Side-chain swaps in a minibinder against a TNase-like domain

A glutamate stands out from a helix of the target, one turn from a pair of arginines, putting opposite charges side by side. The target is the TNase-like domain of Staphylococcal nuclease domain-containing protein 1 from Schizosaccharomyces pombe, and its partner is an 86-residue minibinder. Every structure and binding outcome here is a computer prediction, with nothing measured.

Target sequence: QYVSSMIKYAQSGDSFNILIKDNAKKITEKQFSLAYVECPRFRREGDEPFAFEAQEFSRRLVVGRPASVSTLYVIPTSKREYGRIRTSEFDLAESLLREGLAKLRPEATRNEGTSENSYFVSLEEAQDHAQQYKLGIWGP

Starting binder: MKELAWYLRLERLIGELMLEAFVADDPEIEKRKAEIRKEYIAIDEEYVANYYAEDQEELNKGTRKKAEKLMKKIEALIEEIKKLLE

Modelled complex:
């Protein structure tokens, strides 16, 4: 969707500040979230388990390297964009799920649970893997 | 939170470098950015390894020194890029 993009900063495992450049070479910075997934949250009263690990996983994999950002949907009121961050080697949301560092959102399962969304199916398979091997969030 | 102040400063400087390098769009800058990123990842691995340790700050004394040196390199590169863009 964007001509070029760069992940500037990971706010969490699933939330980022991104830099984008359009055809006129105008650069903008936007907040961007991974679609369909939610990483453990940083909370004032105490971080959820694996919040730090998820943030570090995403940071180390995508910050400052070539990455493709594509928007799947936008929240009308906040204008917050949700979508995919991919490199030549992986999709970030899928990688997080596969390592047990994110979960599929319940509402995404309700809305996308048909097999017609092949991307969502790949995310389900990644989460199933983490559950099967008891990784991260799914561990003891 | 368990985050150390020097780590947060490093993160902010890395973000600033990503912005300036993105604006500059220059192969030489990208090469130097990639070298800095390698050092940053190594520092980050050490920080992550000690994140939950009760003596985190003590265990990260050497890591902090590496980070402070890297932050100076980052600041210098940011200034070079800004001059290039003038």
């Amino acid at each position: 969707q964007y001509v070029s993009s760069m992940i500037k900063y990971a706010q969490s495992g699933d939330s980022f500040n991104i830099l984008i450049k359009d055809n006129a070479k105008k650069i903008t910075e936007k907040q961007f979230s991974l679609a369909y997934v939610e990483c453990p949250r940083f909370r004032r009263e105490g971080d959820e388990p694996f919040a730090f690990e998820a943030q570090e996983f995403s940071r180390r994999l995508v910050v400052g390297r070539p990455a493709s950002v594509s928007t799947l949907y936008v929240i009308p009121t906040s204008k917050r964009e949700y979508g995919r961050i991919r490199t030549s080697e992986f999709d970030l949301a899928e990688s997080l799920l596969r390592e047990g560092l994110a979960k599929l959102r319940p509402e995404a399962t309700r809305n996308e649970g048909t097999s017609e969304n092949s991307y969502f199916v790949s995310l389900e398979e990644a989460q199933d893997h983490a559950q099967q091997y008891k990784l991260g969030i799914w561990g003891p | 939170m368990k985050e150390l102040a020097w780590y947060l400063r490093l993160e902010r400087l890395i973000g600033e470098l990503m912005l300036e390098a993105f604006v500059a769009d220059d192969p030489e800058i990208e090469k130097r950015k990639a070298e800095i990123r390698k050092e940053y990842i190594a520092i980050d691995e050490e920080y992550v390894a000690n994140y939950y340790a009760e003596d985190q700050e003590e265990l990260n004394k050497g890591t902090r020194k590496k980070a402070e040196k890297l932050m100076k390199k980052i600041e210098a590169l940011i200034e070079e890029i800004k001059k290039l863009l003038e």

Each mutant is built on the baseline, the best design so far, and compared with it. All swaps are in the binder.

Does R to L at position 37, with D to S at position 44, improve predicted binding, or is it a liability? Neither; it's about neutral, and the baseline stays. On the binder's second helix, leucine gives up arginine's hydrogen bonds to the backbone of target R60 and V63. Serine replaces a repulsion from target E56 with a hydrogen bond, so a loss and a gain may cancel.

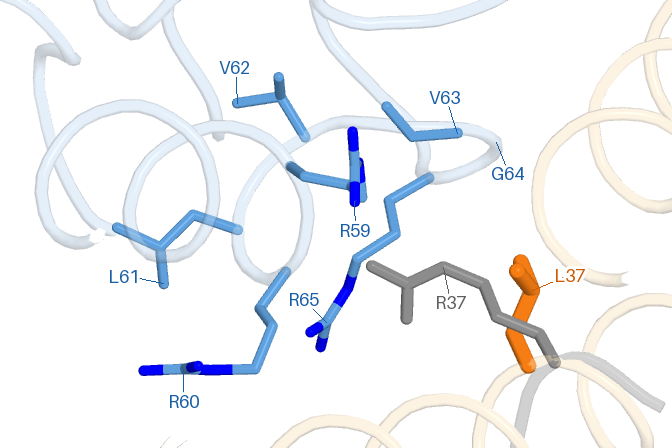
R to L at position 37, with the old side chain gray, the new one orange and target residues R59 to R65 blue. Here and below, any dashes link polar atoms that lie close in one sampled model; a bond that most other predictions lack is treated as absent in the text.

Does E to R at position 3, with D to S at position 44, improve binding to the target? Yes, the predicted gain is large, and this mutant becomes the baseline. Position 3, in a loop, had no steady contact; arginine now touches target F52 and hydrogen-bonds to Q55. Serine bonds to target E56 and R60, as a hydroxyl can with either charge, and binder Y40 gains bonds to target E56 and R59. Neither swap can be credited alone.

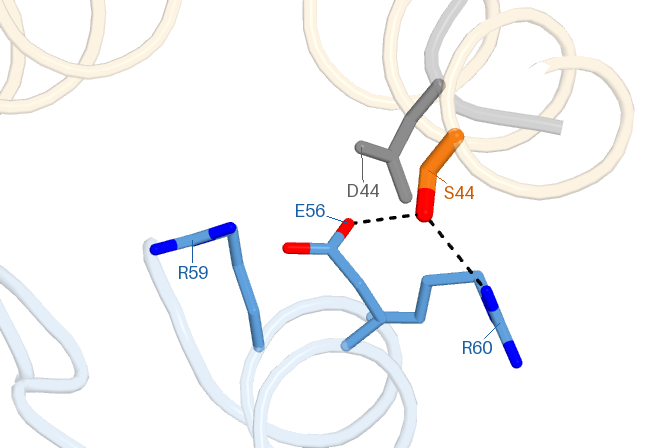
D to S at position 44, beside target E56, R59 and R60.

Does L to M at position 19, with I to T at position 41, cost us anything in binding? No cost; predicted binding holds, and the baseline is unchanged. Methionine, on the first helix, meets target L19 as leucine did, and threonine keeps isoleucine's contact with target R60. Both positions seem to tolerate modest changes.

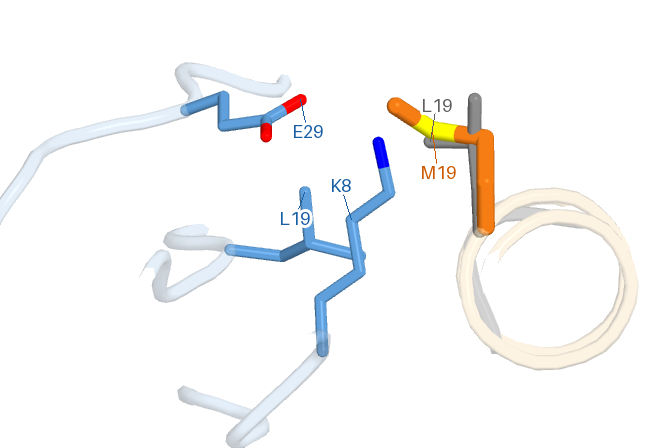
L to M at position 19, near target K8, L19 and E29.

Does L to D at position 19, with S to E at position 44, weaken or strengthen binding? It weakens predicted binding, and both swaps are dropped. Aspartate trades a hydrophobic contact with target L19 for a salt bridge to K8, close to the target's acidic E29. Glutamate likewise pairs with target R60 but sits beside E56. Each new salt bridge comes with a repulsion, which may outweigh it.

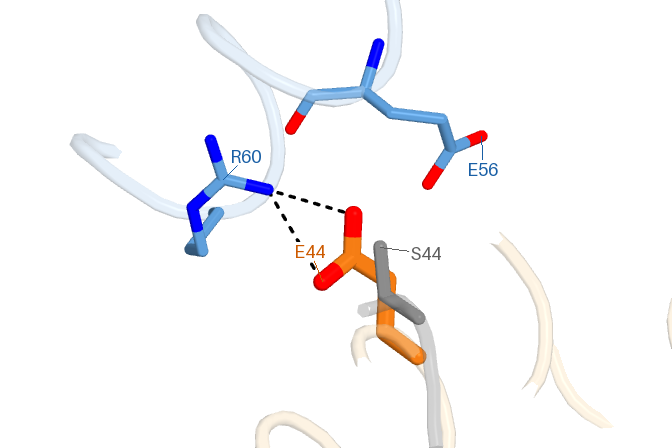
S to E at position 44, with target E56 and R60.

Is R to L at position 37, with Y to E at position 40, a gain, a loss or neutral for binding? Neutral, as modelled, so the baseline stands. Leucine again forfeits the bonds to the target backbone. On the same helix, glutamate replaces tyrosine's hydrogen bonds to target E56 and R59 with a salt bridge to R59. The two effects cannot be separated here.

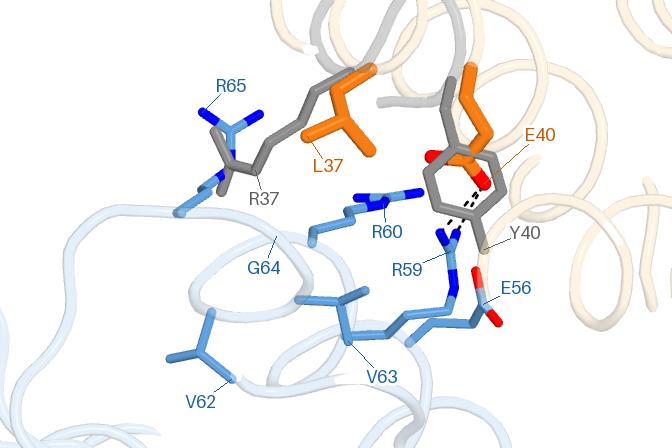
R to L at position 37 and Y to E at position 40, facing target E56, R59, G64 and R65.

Does F to T at position 22, with Y to H at position 40, improve binding, or is it a liability? It's a predicted liability and is not kept. Phenylalanine, on the first helix, lies across target S5, M6, L19, I20, K21 and I27; little threonine manages only I27 and a backbone hydrogen bond with K21. Histidine holds target R59 but lets go of E56. The lost hydrophobic cover is a likely cause, though either swap could contribute.

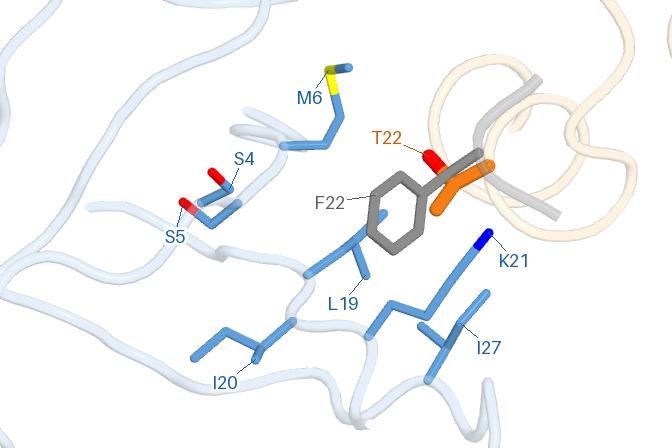
F to T at position 22, against target M6, L19, K21 and I27.

Does Y to H at position 7 improve binding to the target? Yes, predicted binding improves, and histidine joins the baseline. From the first helix, both rings touch target F52 and hydrogen-bond to E56, but only tyrosine also presses against E56. A smaller, more polar ring may sit more comfortably beside that charge.

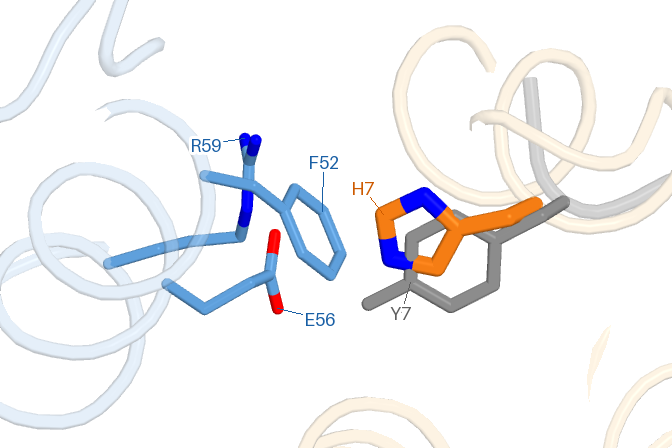
Y to H at position 7, among target F52, E56 and R59.

Does H to R at position 7 cost us anything in binding? No cost is predicted, but no gain either, so histidine stays. Arginine leaves target F52 and forms a salt bridge with E56, while approaching the target's positive R59. Attraction and repulsion may roughly balance.

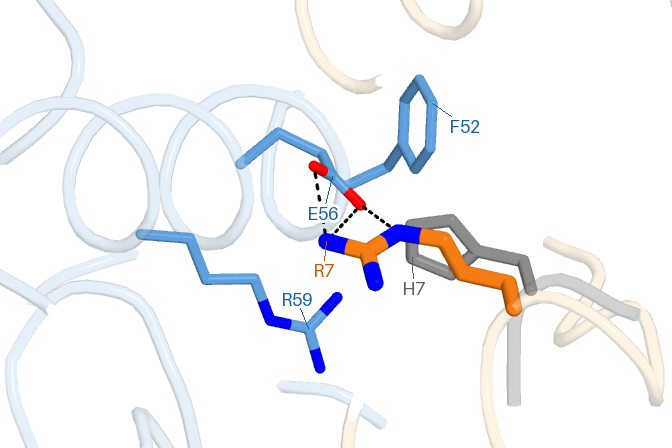
H to R at position 7, with target F52, E56 and R59.

Does R to Y at position 37 weaken or strengthen binding? It weakens computed binding sharply and is discarded. Arginine hydrogen-bonds to the backbone of target R60, L61 and V63 and rests against R65, whereas tyrosine retains only the V63 bond. Binder R3 also loses target F52 and Q55. Since the leucine mutants lack those backbone bonds and hold steady, a poor fit for the rigid ring seems likelier than lost bonds alone.

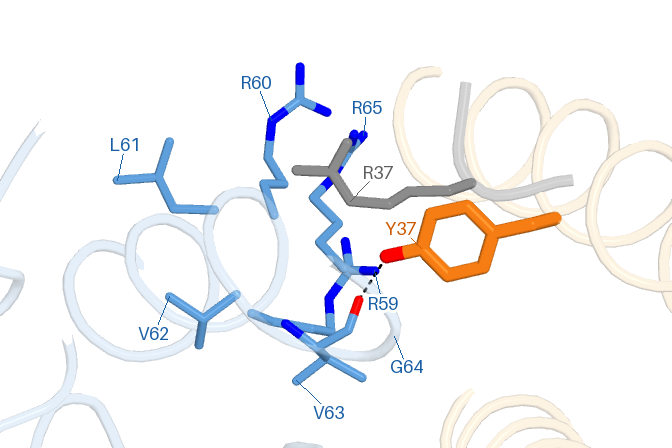
R to Y at position 37, along target residues R59 to R65.

Is H to Y at position 7, with V to K at position 23, a gain, a loss or neutral? A loss in predicted binding, so neither is carried forward. Tyrosine leans on target E56 again and here loses F52, while binder Y40 loses its bond to that glutamate. Lysine, on the first helix, touches target I27 just as valine did. The earlier comparison at position 7 points toward tyrosine as the cause.

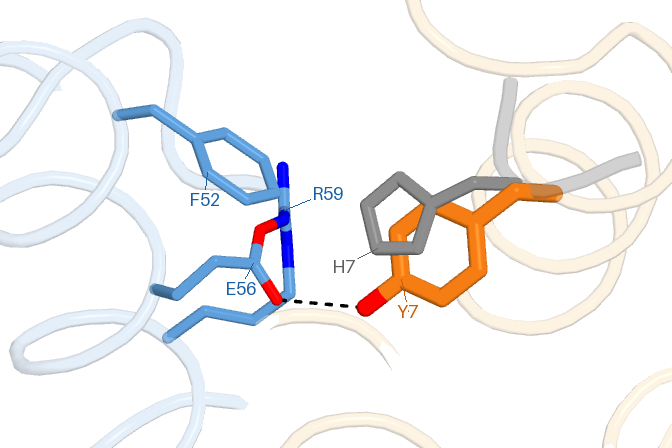
H to Y at position 7, near target F52, E56 and R59.

Does R to E at position 12, with R to L at position 37, improve binding, or is it a liability? It improves predicted binding slightly, and both swaps enter the baseline. Leucine gives up the backbone bonds but nestles against target G64 and R65, without setting a positive charge beside the latter. Position 12, on the first helix, has no steady target contact before or after, so contacts cannot explain any part it plays.

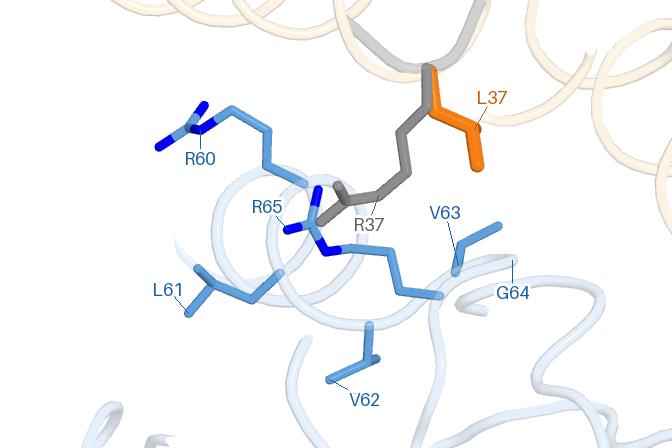
R to L at position 37, beside target residues R60 to R65.

Does E to Q at position 11, with V to K at position 23, improve binding to the target? No, the prediction is roughly neutral, and the baseline remains. On the first helix, glutamine turns a salt bridge with target R59 into a hydrogen bond and removes a repulsion from E56, plausibly an even trade. Lysine again preserves the contact with target I27.

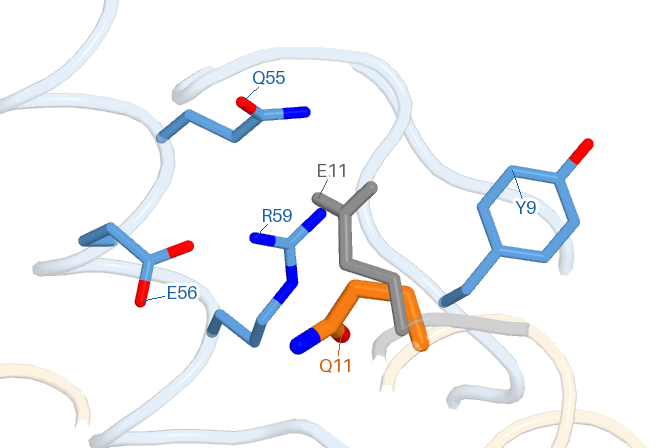
E to Q at position 11, with target Y9, Q55, E56 and R59.

Does H to Y at position 7, now on its own, cost us anything in binding? Yes, the predicted loss is large, and histidine is retained. In this baseline histidine touches only target F52; tyrosine keeps that and both rests on and hydrogen-bonds to E56. Crowding the glutamate may be unfavorable, but the contacts do not explain so large a drop.

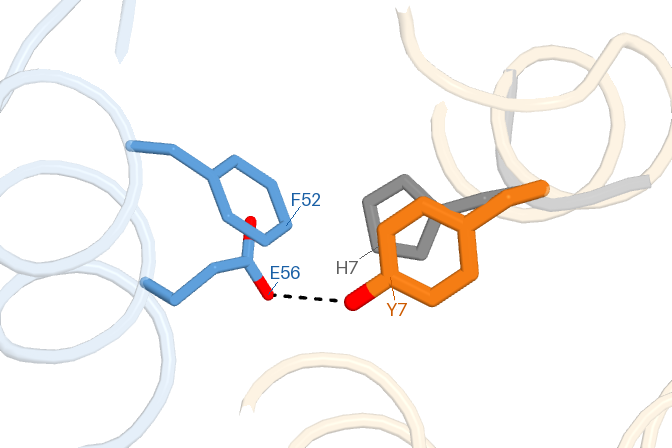
H to Y at position 7, next to target F52 and E56.

Does I to Y at position 41, with S to D at position 44, weaken or strengthen binding? It greatly weakens modelled binding, and the mutant is set aside. Isoleucine only grazes target R60 and R65, while tyrosine contacts both and bonds to the target backbone. Aspartate forms salt bridges with target R59 and R60, but puts a negative charge where serine bonded to E56. That repulsion, or the cost of fitting a bulky ring, may outweigh the additions.

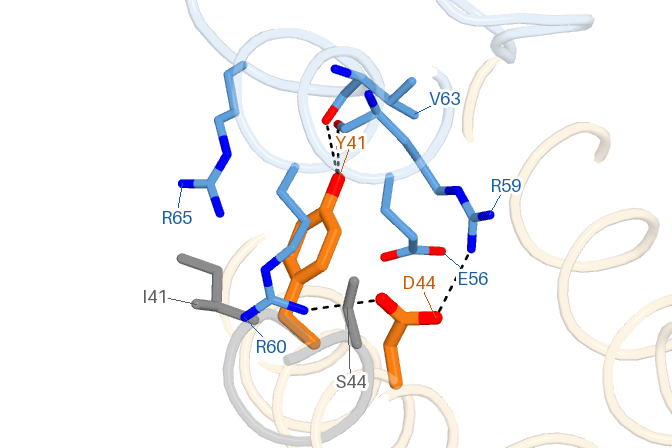
I to Y at position 41 and S to D at position 44, facing target E56, R59, R60, V63 and R65.

Is Y to E at position 40 a gain, a loss or neutral for binding? A predicted loss, so tyrosine stays. Glutamate gains a salt bridge with target R59 but turns a hydrogen bond to E56 into a repulsion. The earlier, neutral mutant carrying this swap shows no such close approach to E56, which may account for the difference.

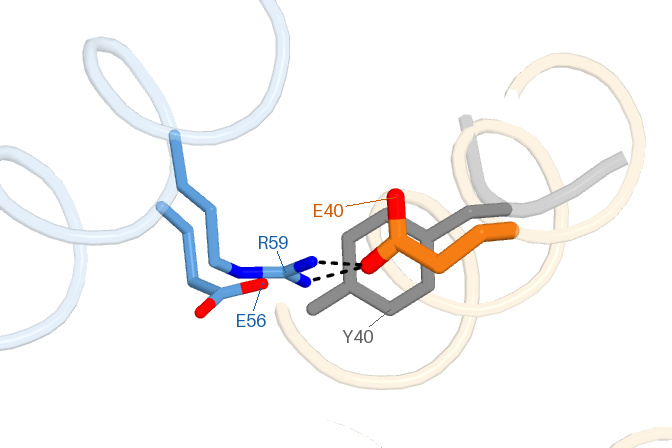
Y to E at position 40, with target E56 and R59.

Does M to A at position 18, with S to D at position 44, improve binding, or is it a liability? It's a liability in the prediction, and the baseline is kept. Methionine reaches from the first helix to target K8 and V63, whereas alanine only skims the surface. Aspartate pairs with target R60 but again confronts E56. Either the lost bulk or the repulsion could be responsible.

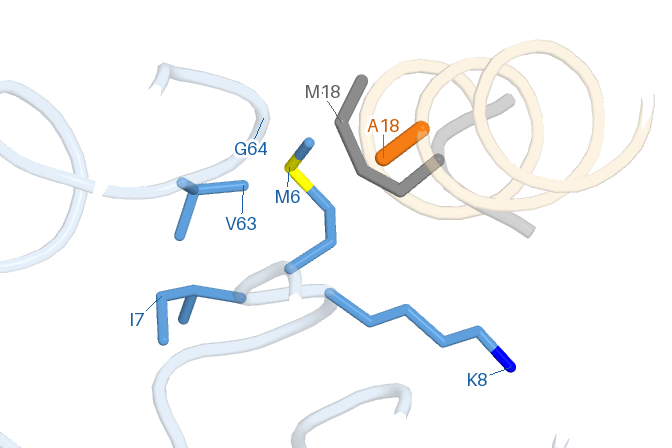
M to A at position 18, near target M6, I7, K8, V63 and G64.

The best design overall carries E to R at position 3, Y to H at position 7, R to E at position 12, R to L at position 37 and D to S at position 44. Its predicted binding is far better than the start's, and its interface is modelled with confidence.

Final binder: MKRLAWHLRLEELIGELMLEAFVADDPEIEKRKAEILKEYIAISEEYVANYYAEDQEELNKGTRKKAEKLMKKIEALIEEIKKLLE

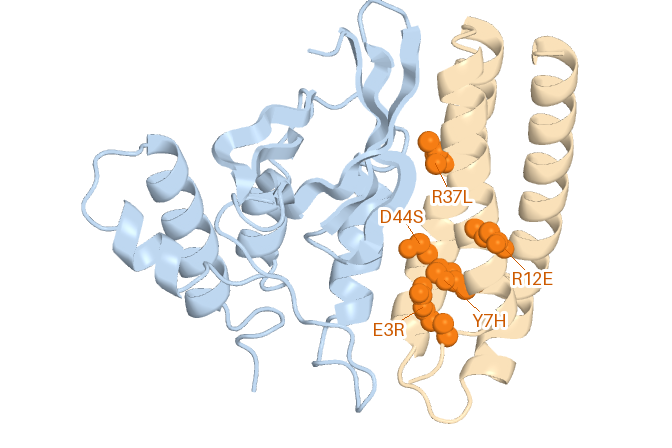
The whole final complex, with the target pale blue, the binder pale orange and side chains that differ from the start as orange spheres.

So what does this target want from a binder? Around its E56, R59 and R60, the predictions favor mostly uncharged polar side chains: binder H7, Y40 and S44, with glutamate or glutamine at position 11 to meet target R59. Target F52 is surrounded by binder R3, H7, Y47, V48 and Y51. Over the target's strands, the favored design keeps hydrophobic bulk at binder M18, L19 and F22, although these are only changed alongside other swaps. Position 37 accepts leucine or arginine.

The predictions argue against tyrosine at positions 7 and 37, and against new acids close to target E56. Glutamate at position 40 loses on its own, and every mutant that puts an acid at position 44 loses too, though always with a second swap. On this surface, a new salt bridge is best judged together with the charges next to it.